# Side-chain chemistry at the interface between a nanobody and a Rad51-like protein

A surface that mixes acidic groups with exposed aromatic rings poses a double problem: a binder must cover the nonpolar parts while leaving the charged and polar groups either solvated or paired. The site studied here, on a DNA recombination and repair protein Rad51-like C-terminal domain-containing protein from Pezizomycotina, was such a surface. All structures and binding effects were computed rather than measured, and may be mistaken.

Target sequence: MPVEEDFGDDDIFEILDIDQLQNHGIGASDISKLKASGYWTIASVCAATRRNLSKIKGFSEQKTEKVKEAAGKCAVDIPQPLPSQLMSSFD

Starting nanobody (VHH): EVQLVESGGGLVQAGGSLRLSCAASGFTVSTNYMGWYRQAPGKQRVVVASIFRRGRTLYPDSVKGRFTISRDNAKNTVYLQMNSLKPEDTAVYYCAKTTIYGGEVDHWGQGTQVTVSS

Predicted complex (target, then binder):
Amino acid sequence: MPVEEDFGDDDIFEILDIDQLQNHGIGASDISKLKASGYWTIASVCAATRRNLSKIKGFSEQKTEKVKEAAGKCAVDIPQPLPSQLMSSFD
Amino acid sequence: EVQLVESGGGLVQAGGSLRLSCAASGFTVSTNYMGWYRQAPGKQRVVVASIFRRGRTLYPDSVKGRFTISRDNAKNTVYLQMNSLKPEDTAVYYCAKTTIYGGEVDHWGQGTQVTVSS
Repeated sequence: MPVEEDFGDDDIFEILDIDQLQNHGIGASDISKLKASGYWTIASVCAATRRNLSKIKGFSEQKTEKVKEAAGKCAVDIPQPLPSQLMSSFD
Repeated sequence: EVQLVESGGGLVQAGGSLRLSCAASGFTVSTNYMGWYRQAPGKQRVVVASIFRRGRTLYPDSVKGRFTISRDNAKNTVYLQMNSLKPEDTAVYYCAKTTIYGGEVDHWGQGTQVTVSS
């Protein structure tokens, strides 16, 4: 059976759940802090500035970099039905 | 110029209901990610409801089933219906316009106080 990659919307990048960060070394407590700040999706973290992520209580510069790197890895793992330059410009 | 004006806050008894409104100008609500946040004294501002461009809604577990975000595109207005209110819901509630994919807030309203008495 083919693997389903649809998460309920046509726009997979916008709906990829923030919980996917745990696949790339981000712990549940940090994911909870991201959710509490309103970051529900991988796309929202990819688009976030490092300055604004570092405003989250408990997010050092080092943790912010780890989170941004993990989100980038999640984004690379999904199929890209749109031109790749849109995905690569999130930094 | 982007402006967000919250209204509908007040004092309500535990178990009661309240509906907050956020009148937006300078942009179109239905094509943006919008949210409601709250801040209790001494705490960080936290999200209590988000509505995505396509209408998907998301809530933290603490309010899921009790709070509902909605929008009226004709009035360019976002709402938060709050039911079964508890004293721990006491906070200043803020309407927010987030950046392109959500999460980062680029405009806040001035806030409206909600006080839930026991």

Residues are numbered sequentially along each chain, not by an antibody scheme. In the starting model, the binder's framework and CDR2 surrounded target Trp40, its Tyr33 and Arg53 engaged target Glu14, and its CDR3 lay across the region around target Ala47. Each candidate was made from, and compared with, the best design so far, termed the incumbent.

## 1. R54N and R56V

Next to the incumbent, the R54N/R56V candidate was predicted to bind far worse. Both CDR2 arginines had only grazed the target, Arg54 at target Asp9 and Asp10, and Arg56 at target Asp9 and Ile15. The candidate could not be placed reliably. Losing two positive charges beside an acidic loop may have mattered, but the two effects were not separable.

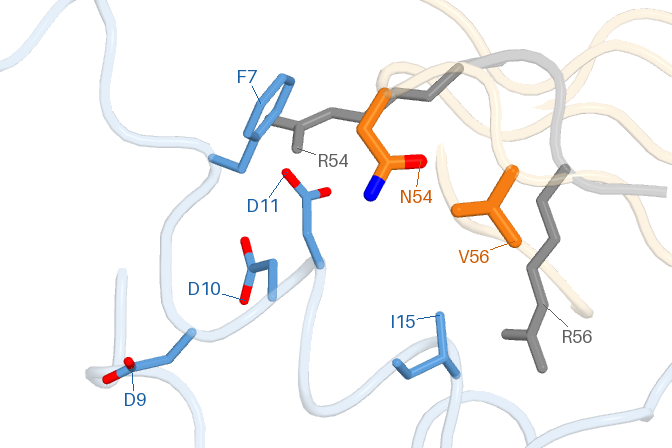
R54N and R56V, with old side chains in gray, new ones in orange, and target residues including Asp9, Asp10 and Ile15 in blue. These views use one predicted model apiece and draw its polar contacts as dashes; only those that persist from model to model count as bonds in the text.

## 2. E104I

When E104I was introduced, predicted binding declined steeply. Glu104 in CDR3 had rested against target Tyr39, Ala48 and Asn52, hydrogen-bonding to Asn52 and to both the side chain and backbone of Thr49. No dependable pose emerged, plausibly because an isoleucine side chain can make none of those bonds.

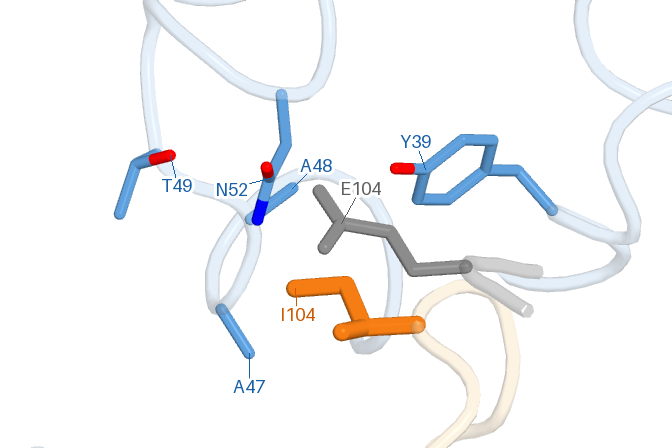
E104I beside target Tyr39, Ala48, Thr49 and Asn52.

## 3. Y101I

Following Y101I, the nanobody was expected to bind less tightly. Tyr101 in CDR3 had spanned target Phe13, Glu14, Ala43 and Ala47, whereas isoleucine met Thr41 instead. Binder Arg53 gained a salt bridge to target Asp6, and binder Glu104 a hydrogen bond to target Tyr39, without offsetting the loss. The shorter, β-branched side chain probably fitted the original patch poorly.

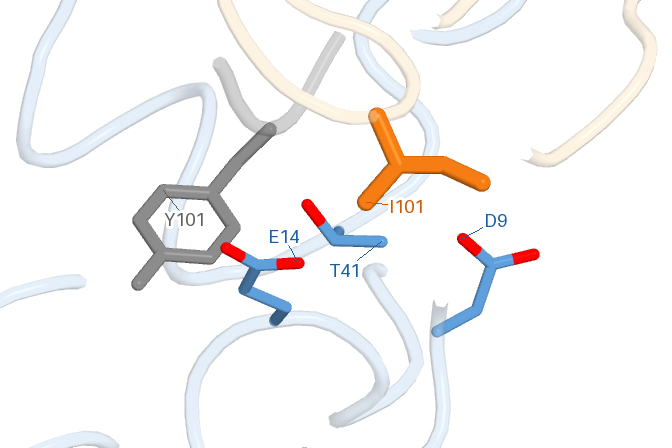
Y101I, with the old binder laid onto the new pose, near target Asp9, Glu14 and Thr41.

## 4. Y59R and G103R

The Y59R/G103R candidate appeared, by computation, to bind far less strongly than the incumbent. Tyr59 in CDR2 had brushed target Trp40, and Gly103 in CDR3 had skimmed target Ser37, Gly38, Tyr39 and Ser44. Arginine may have lacked room at the glycine's position, although two mutations and an uncertain pose left the cause open.

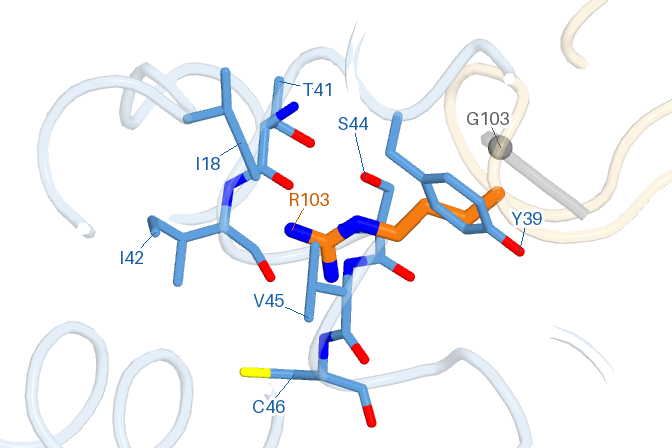
G103R, laid onto the earlier design's pose, among target residues including Tyr39, Ser44 and Val45.

## 5. E104P

With E104P, interaction with the target was predicted to be strongly disfavoured. Proline removed the carboxylate that had bonded to target Thr49 and Asn52, and no trustworthy complex was obtained. As with isoleucine, lost hydrogen bonding was a likely cause, perhaps compounded by proline's restriction of the CDR3 backbone.

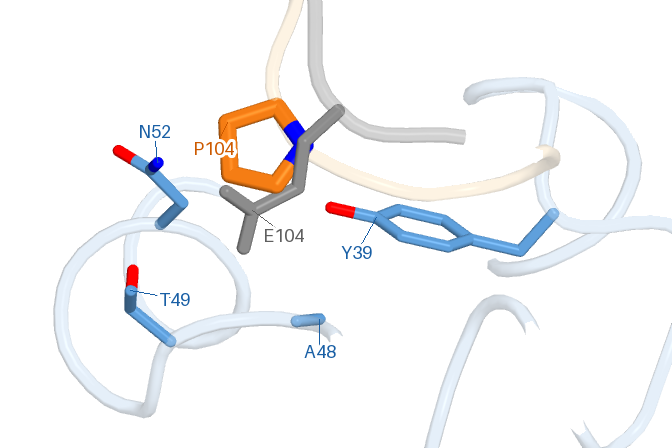
E104P, laid onto the earlier design's pose, with target Tyr39, Ala48, Thr49 and Asn52.

## 6. Y59R and G102Y

The computed outcome of Y59R with G102Y was a greatly destabilized complex. Binder Tyr59 and Gly102 had made only marginal contact, with target Trp40 and Ser44 respectively, and their replacements could not be located with confidence. A ring in place of glycine might have distorted CDR3, but Y59R could also have been responsible.

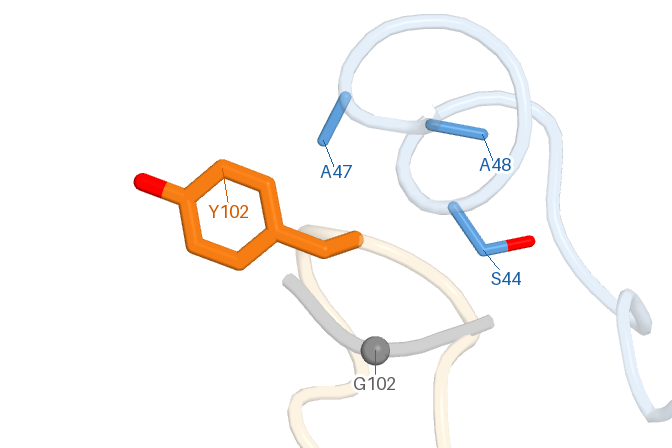
G102Y near target Ser44, Ala47 and Ala48.

## 7. F52L

Compared with the incumbent, the F52L candidate was predicted to bind worse. Phe52 in CDR2 had leaned on target Thr41, and the leucine variant's position was uncertain. Since leucine is also hydrophobic, the loss suggested that the ring's size or flat shape mattered.

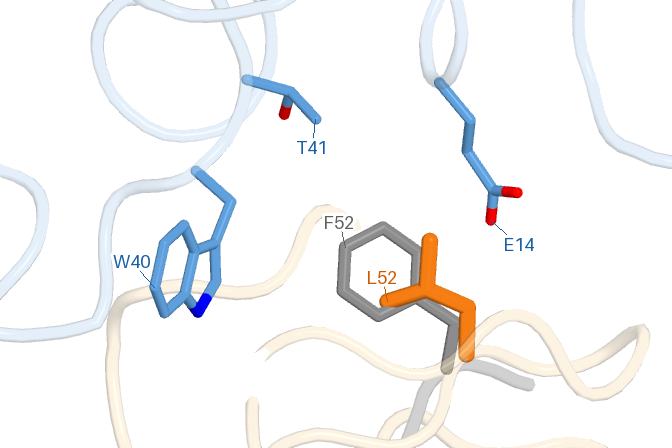
F52L with target Glu14, Trp40 and Thr41.

## 8. R54N and G103A

When R54N and G103A were introduced, modelled binding fell sharply. Binder Arg54 had lain at the fringe of target Asp9 and Asp10, and binder Gly103 had lightly touched target Ser37 to Tyr39 and Ser44. No reliable pose resulted. Even a methyl group may have been too much at position 103, though the lost charge could have contributed.

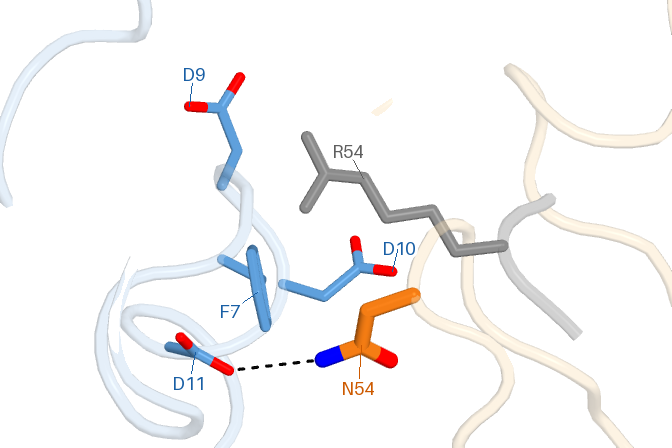
R54N beside target Phe7, Asp9, Asp10 and Asp11.

## 9. E104D

Following E104D, the nanobody was expected to bind more tightly. Aspartate kept the hydrogen bonds to target Asn52 and the Thr49 backbone, along with the packing against Ala48 and Asn52. It gave up the bond to the Thr49 side chain and formed one to target Tyr39. Set beside isoleucine and proline, this suggested that the site preferred a carboxylate, best held on the shorter side chain. The candidate became the incumbent.

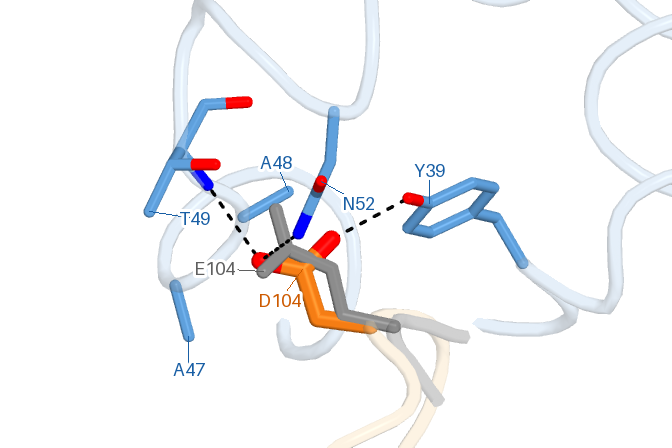
E104D among target Tyr39, Ala48, Thr49 and Asn52.

## 10. R54W

The R54W candidate seemed, in the prediction, to bind about as strongly as the new incumbent. In that incumbent, binder Arg54 had only glancing contact with target Asp6, Phe7 and Asp11. Tryptophan settled against target Glu14, and binder Tyr101 gained contact with target Phe13. Either the charge was dispensable or new packing compensated for it. The mutation was not retained.

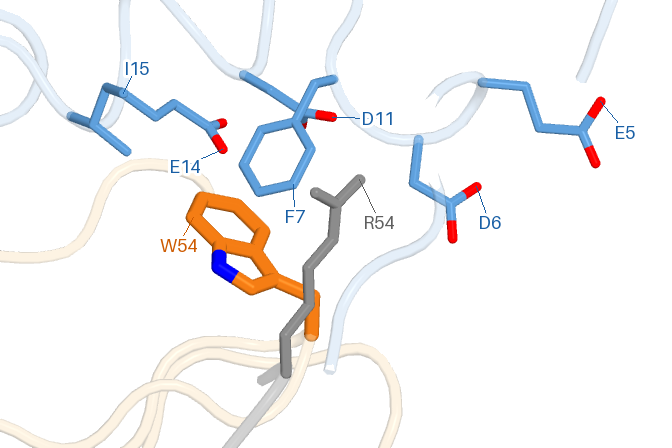
R54W with target residues including Asp6, Phe7, Asp11 and Glu14.

## 11. Y33N and I100R

With Y33N and I100R together, interaction with the target was predicted to be favoured. Tyr33 in CDR1 had packed against and hydrogen-bonded to target Glu14, whereas Asn33 made no lasting contact. In CDR3, Arg100 formed a salt bridge to that glutamate, where Ile100 had lacked a steady partner. Binder Arg54 and Tyr101 also gained packing on target Asp9 and Glu14, respectively. Exchanging a neutral partner for a charged one may have suited the glutamate, but neither mutation could be credited alone. Both joined E104D in the incumbent.

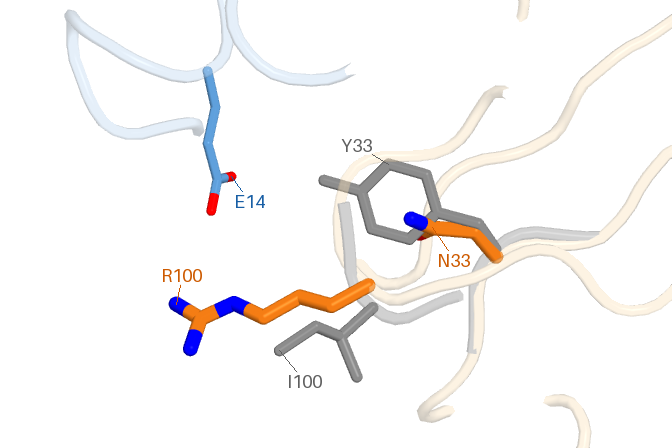
I100R and Y33N around target Glu14, with the old binder laid onto the new pose.

## 12. T98R

The predicted outcome of T98R was a severely destabilized complex. Thr98 in CDR3 had made no persistent contact, and arginine reached the backbone of target Gly38 with a hydrogen bond. However, target Trp40 lost its hydrogen bond to binder Ser50 and its packing with binder Phe52, and binder Arg53 lost its salt bridge to target Glu14. Accommodating the long side chain apparently disturbed CDR2.

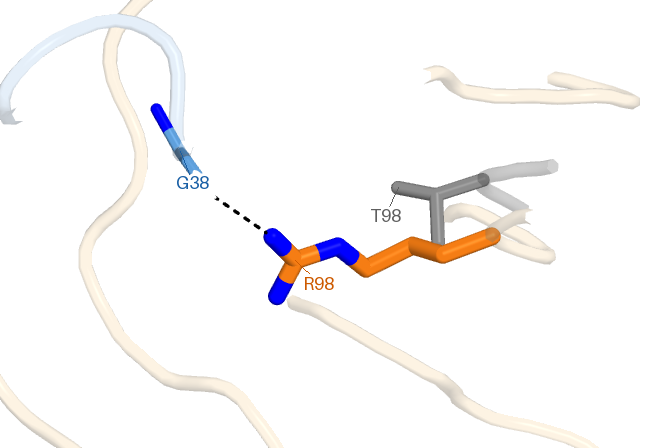
T98R beside target Gly38.

## 13. Y101M

Next to the incumbent, the Y101M candidate was computed to bind about equally well. Methionine retained target Ala43 and Ala47 but not Phe13 or Glu14. Binder Arg54 also left target Asp9, and binder Arg100 lost its salt bridge. Since isoleucine had abandoned the alanines and fared worse, covering them was possibly this position's main role. Tyr101 was kept.

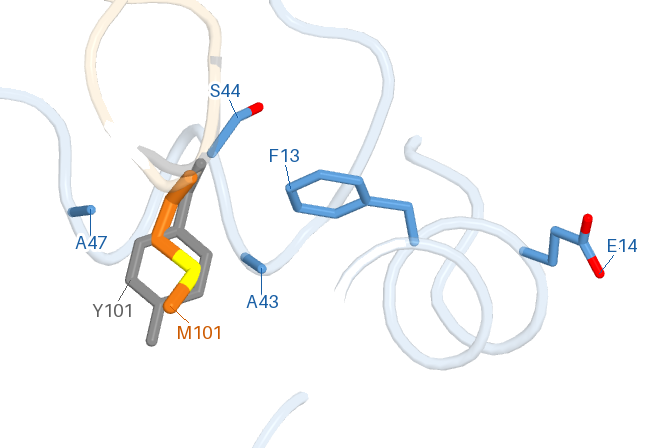
Y101M with target Phe13, Glu14, Ala43 and Ala47.

## 14. R53H

When R53H was introduced, predicted binding held roughly steady. The salt bridge from Arg53 in CDR2 to target Glu14 gave way to a faint histidine contact. The bridge seemed to add little, perhaps because binder Arg100 paired with the same carboxylate. The incumbent stood.

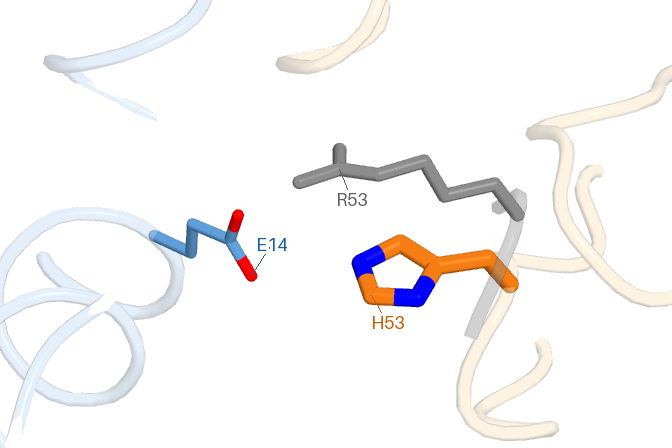
R53H beside target Glu14.

## 15. R53S

Following R53S, the nanobody was expected to bind about as tightly as the incumbent. Serine replaced the bridge to target Glu14 with no stable contact, and binder Phe52 drew away from target Trp40. This supported the view that position 53 did not need a charge in this background. The mutation was not carried forward.

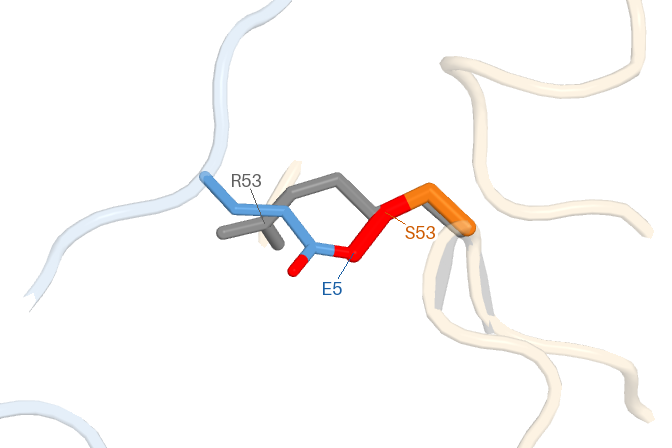
R53S, with the old binder laid onto the new pose, and target Glu5.

## 16. S50W and R53F

The S50W/R53F candidate appeared, as modelled, to bind far less strongly. Binder Ser50 had hydrogen-bonded to target Trp40, and binder Arg53 had paired with target Glu14; no convincing arrangement was found after mutation. Because position 53 had tolerated histidine and serine, the bulky Trp50 was the likelier cause, although neither mutation was tested alone.

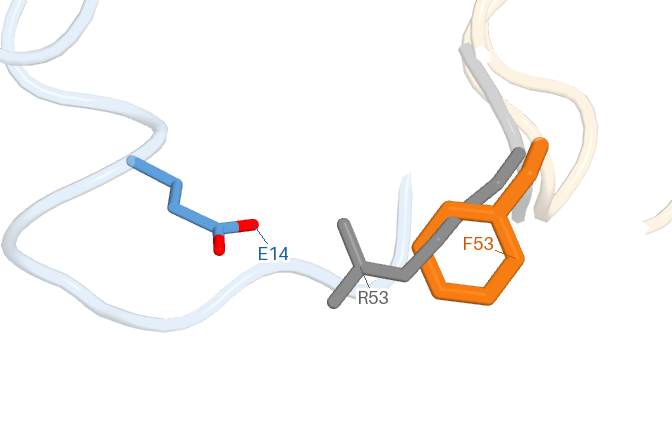
R53F, laid onto the earlier design's pose, near target Glu14.

## 17. R100Y

With R100Y, interaction with the target was predicted to be essentially unaffected. Tyrosine only brushed target Glu14, where arginine had formed a salt bridge, while binder Arg56 gained packing against target Ile15. The earlier benefit of Y33N with I100R therefore could not simply be assigned to that bridge. Arg100 remained in the incumbent.

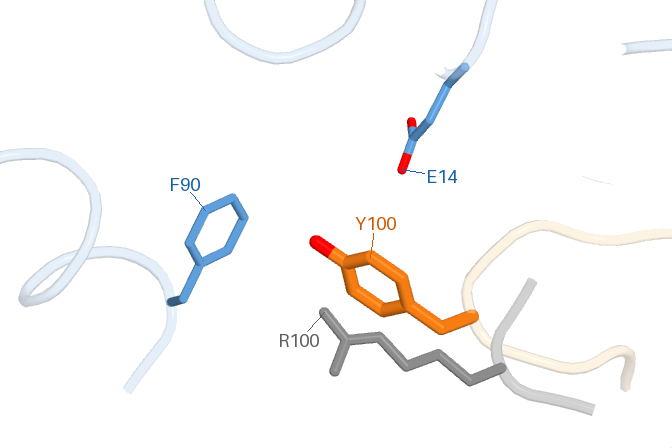
R100Y with target Glu14 and Phe90.

## 18. G102D and G103V

The computed outcome of G102D with G103V was a much less stable complex. Both CDR3 glycines had skirted target Ser44, with Gly103 also near target Ser37 to Tyr39. The candidate's placement was unresolved. Added side chains may have crowded this surface or prevented a loop conformation accessible to glycine.

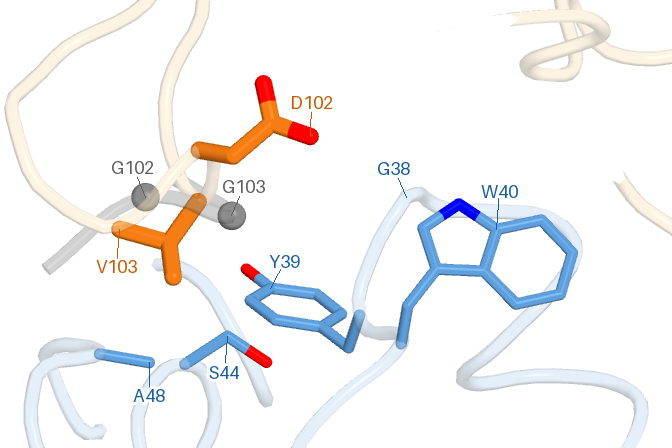
G102D and G103V near target Gly38, Tyr39, Trp40 and Ser44.

## 19. G103K

Relative to the incumbent, the G103K candidate was predicted to bind far worse. Binder Gly103 had made only light contact with target Ser37, Gly38, Tyr39 and Ser44, yet replacing it alone left no credible pose. Candidates carrying arginine, alanine or valine here had fared similarly, albeit with second mutations. The position probably required glycine's small size or backbone freedom, and the incumbent was retained.

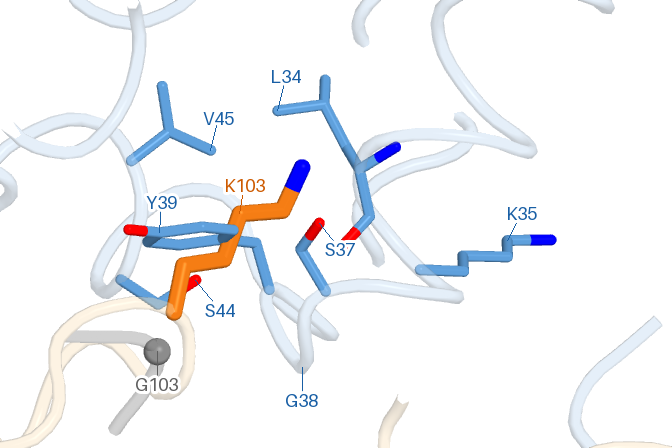
G103K, laid onto the earlier design's pose, among target Ser37, Gly38, Tyr39 and Ser44.

## The resulting design and the preferences of the site

The best design overall was candidate 11, which carried Y33N, I100R and E104D and was predicted to bind far better than the starting nanobody.

Final sequence: EVQLVESGGGLVQAGGSLRLSCAASGFTVSTNNMGWYRQAPGKQRVVVASIFRRGRTLYPDSVKGRFTISRDNAKNTVYLQMNSLKPEDTAVYYCAKTTRYGGDVDHWGQGTQVTVSS

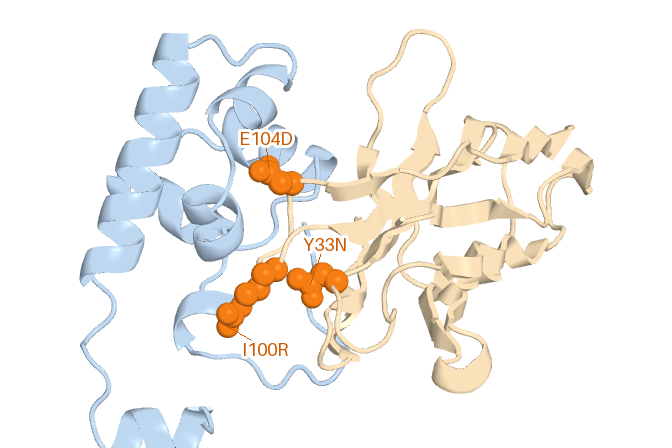
The whole final complex, with the target in pale blue, the binder in pale orange, and side chains that differ from the start as orange spheres.

In this model, binder Val47, Phe52, Leu58 and Pro60 enclosed target Trp40, to which binder Ser50 hydrogen-bonded. Binder Val46 and Val47 covered target Ala36, Val47 also bonding to it backbone to backbone, and binder Gln44 bonded to the backbone of target Lys55 and Lys57. The framework positions were never varied, so their importance rested on structure alone.

The predictions favoured a carboxylate at binder position 104, preferably aspartate, facing target Tyr39, Thr49 and Asn52. They favoured tyrosine or methionine at 101 to cover target Ala43 and Ala47, phenylalanine over leucine at 52, and probably a small hydrogen-bonding residue at 50. Around target Glu14 they preferred Asn33 with Arg100 to the original pair, while tolerating individual replacements at binder positions 53, 54 and 100. They disfavoured nonpolar residues at 104, isoleucine at 101, arginine at 98 and the joint replacement of Arg54 and Arg56. Finally, they favoured keeping glycine at 103, and less certainly at 102, where sparse contact with the target did not mean that a side chain could be added.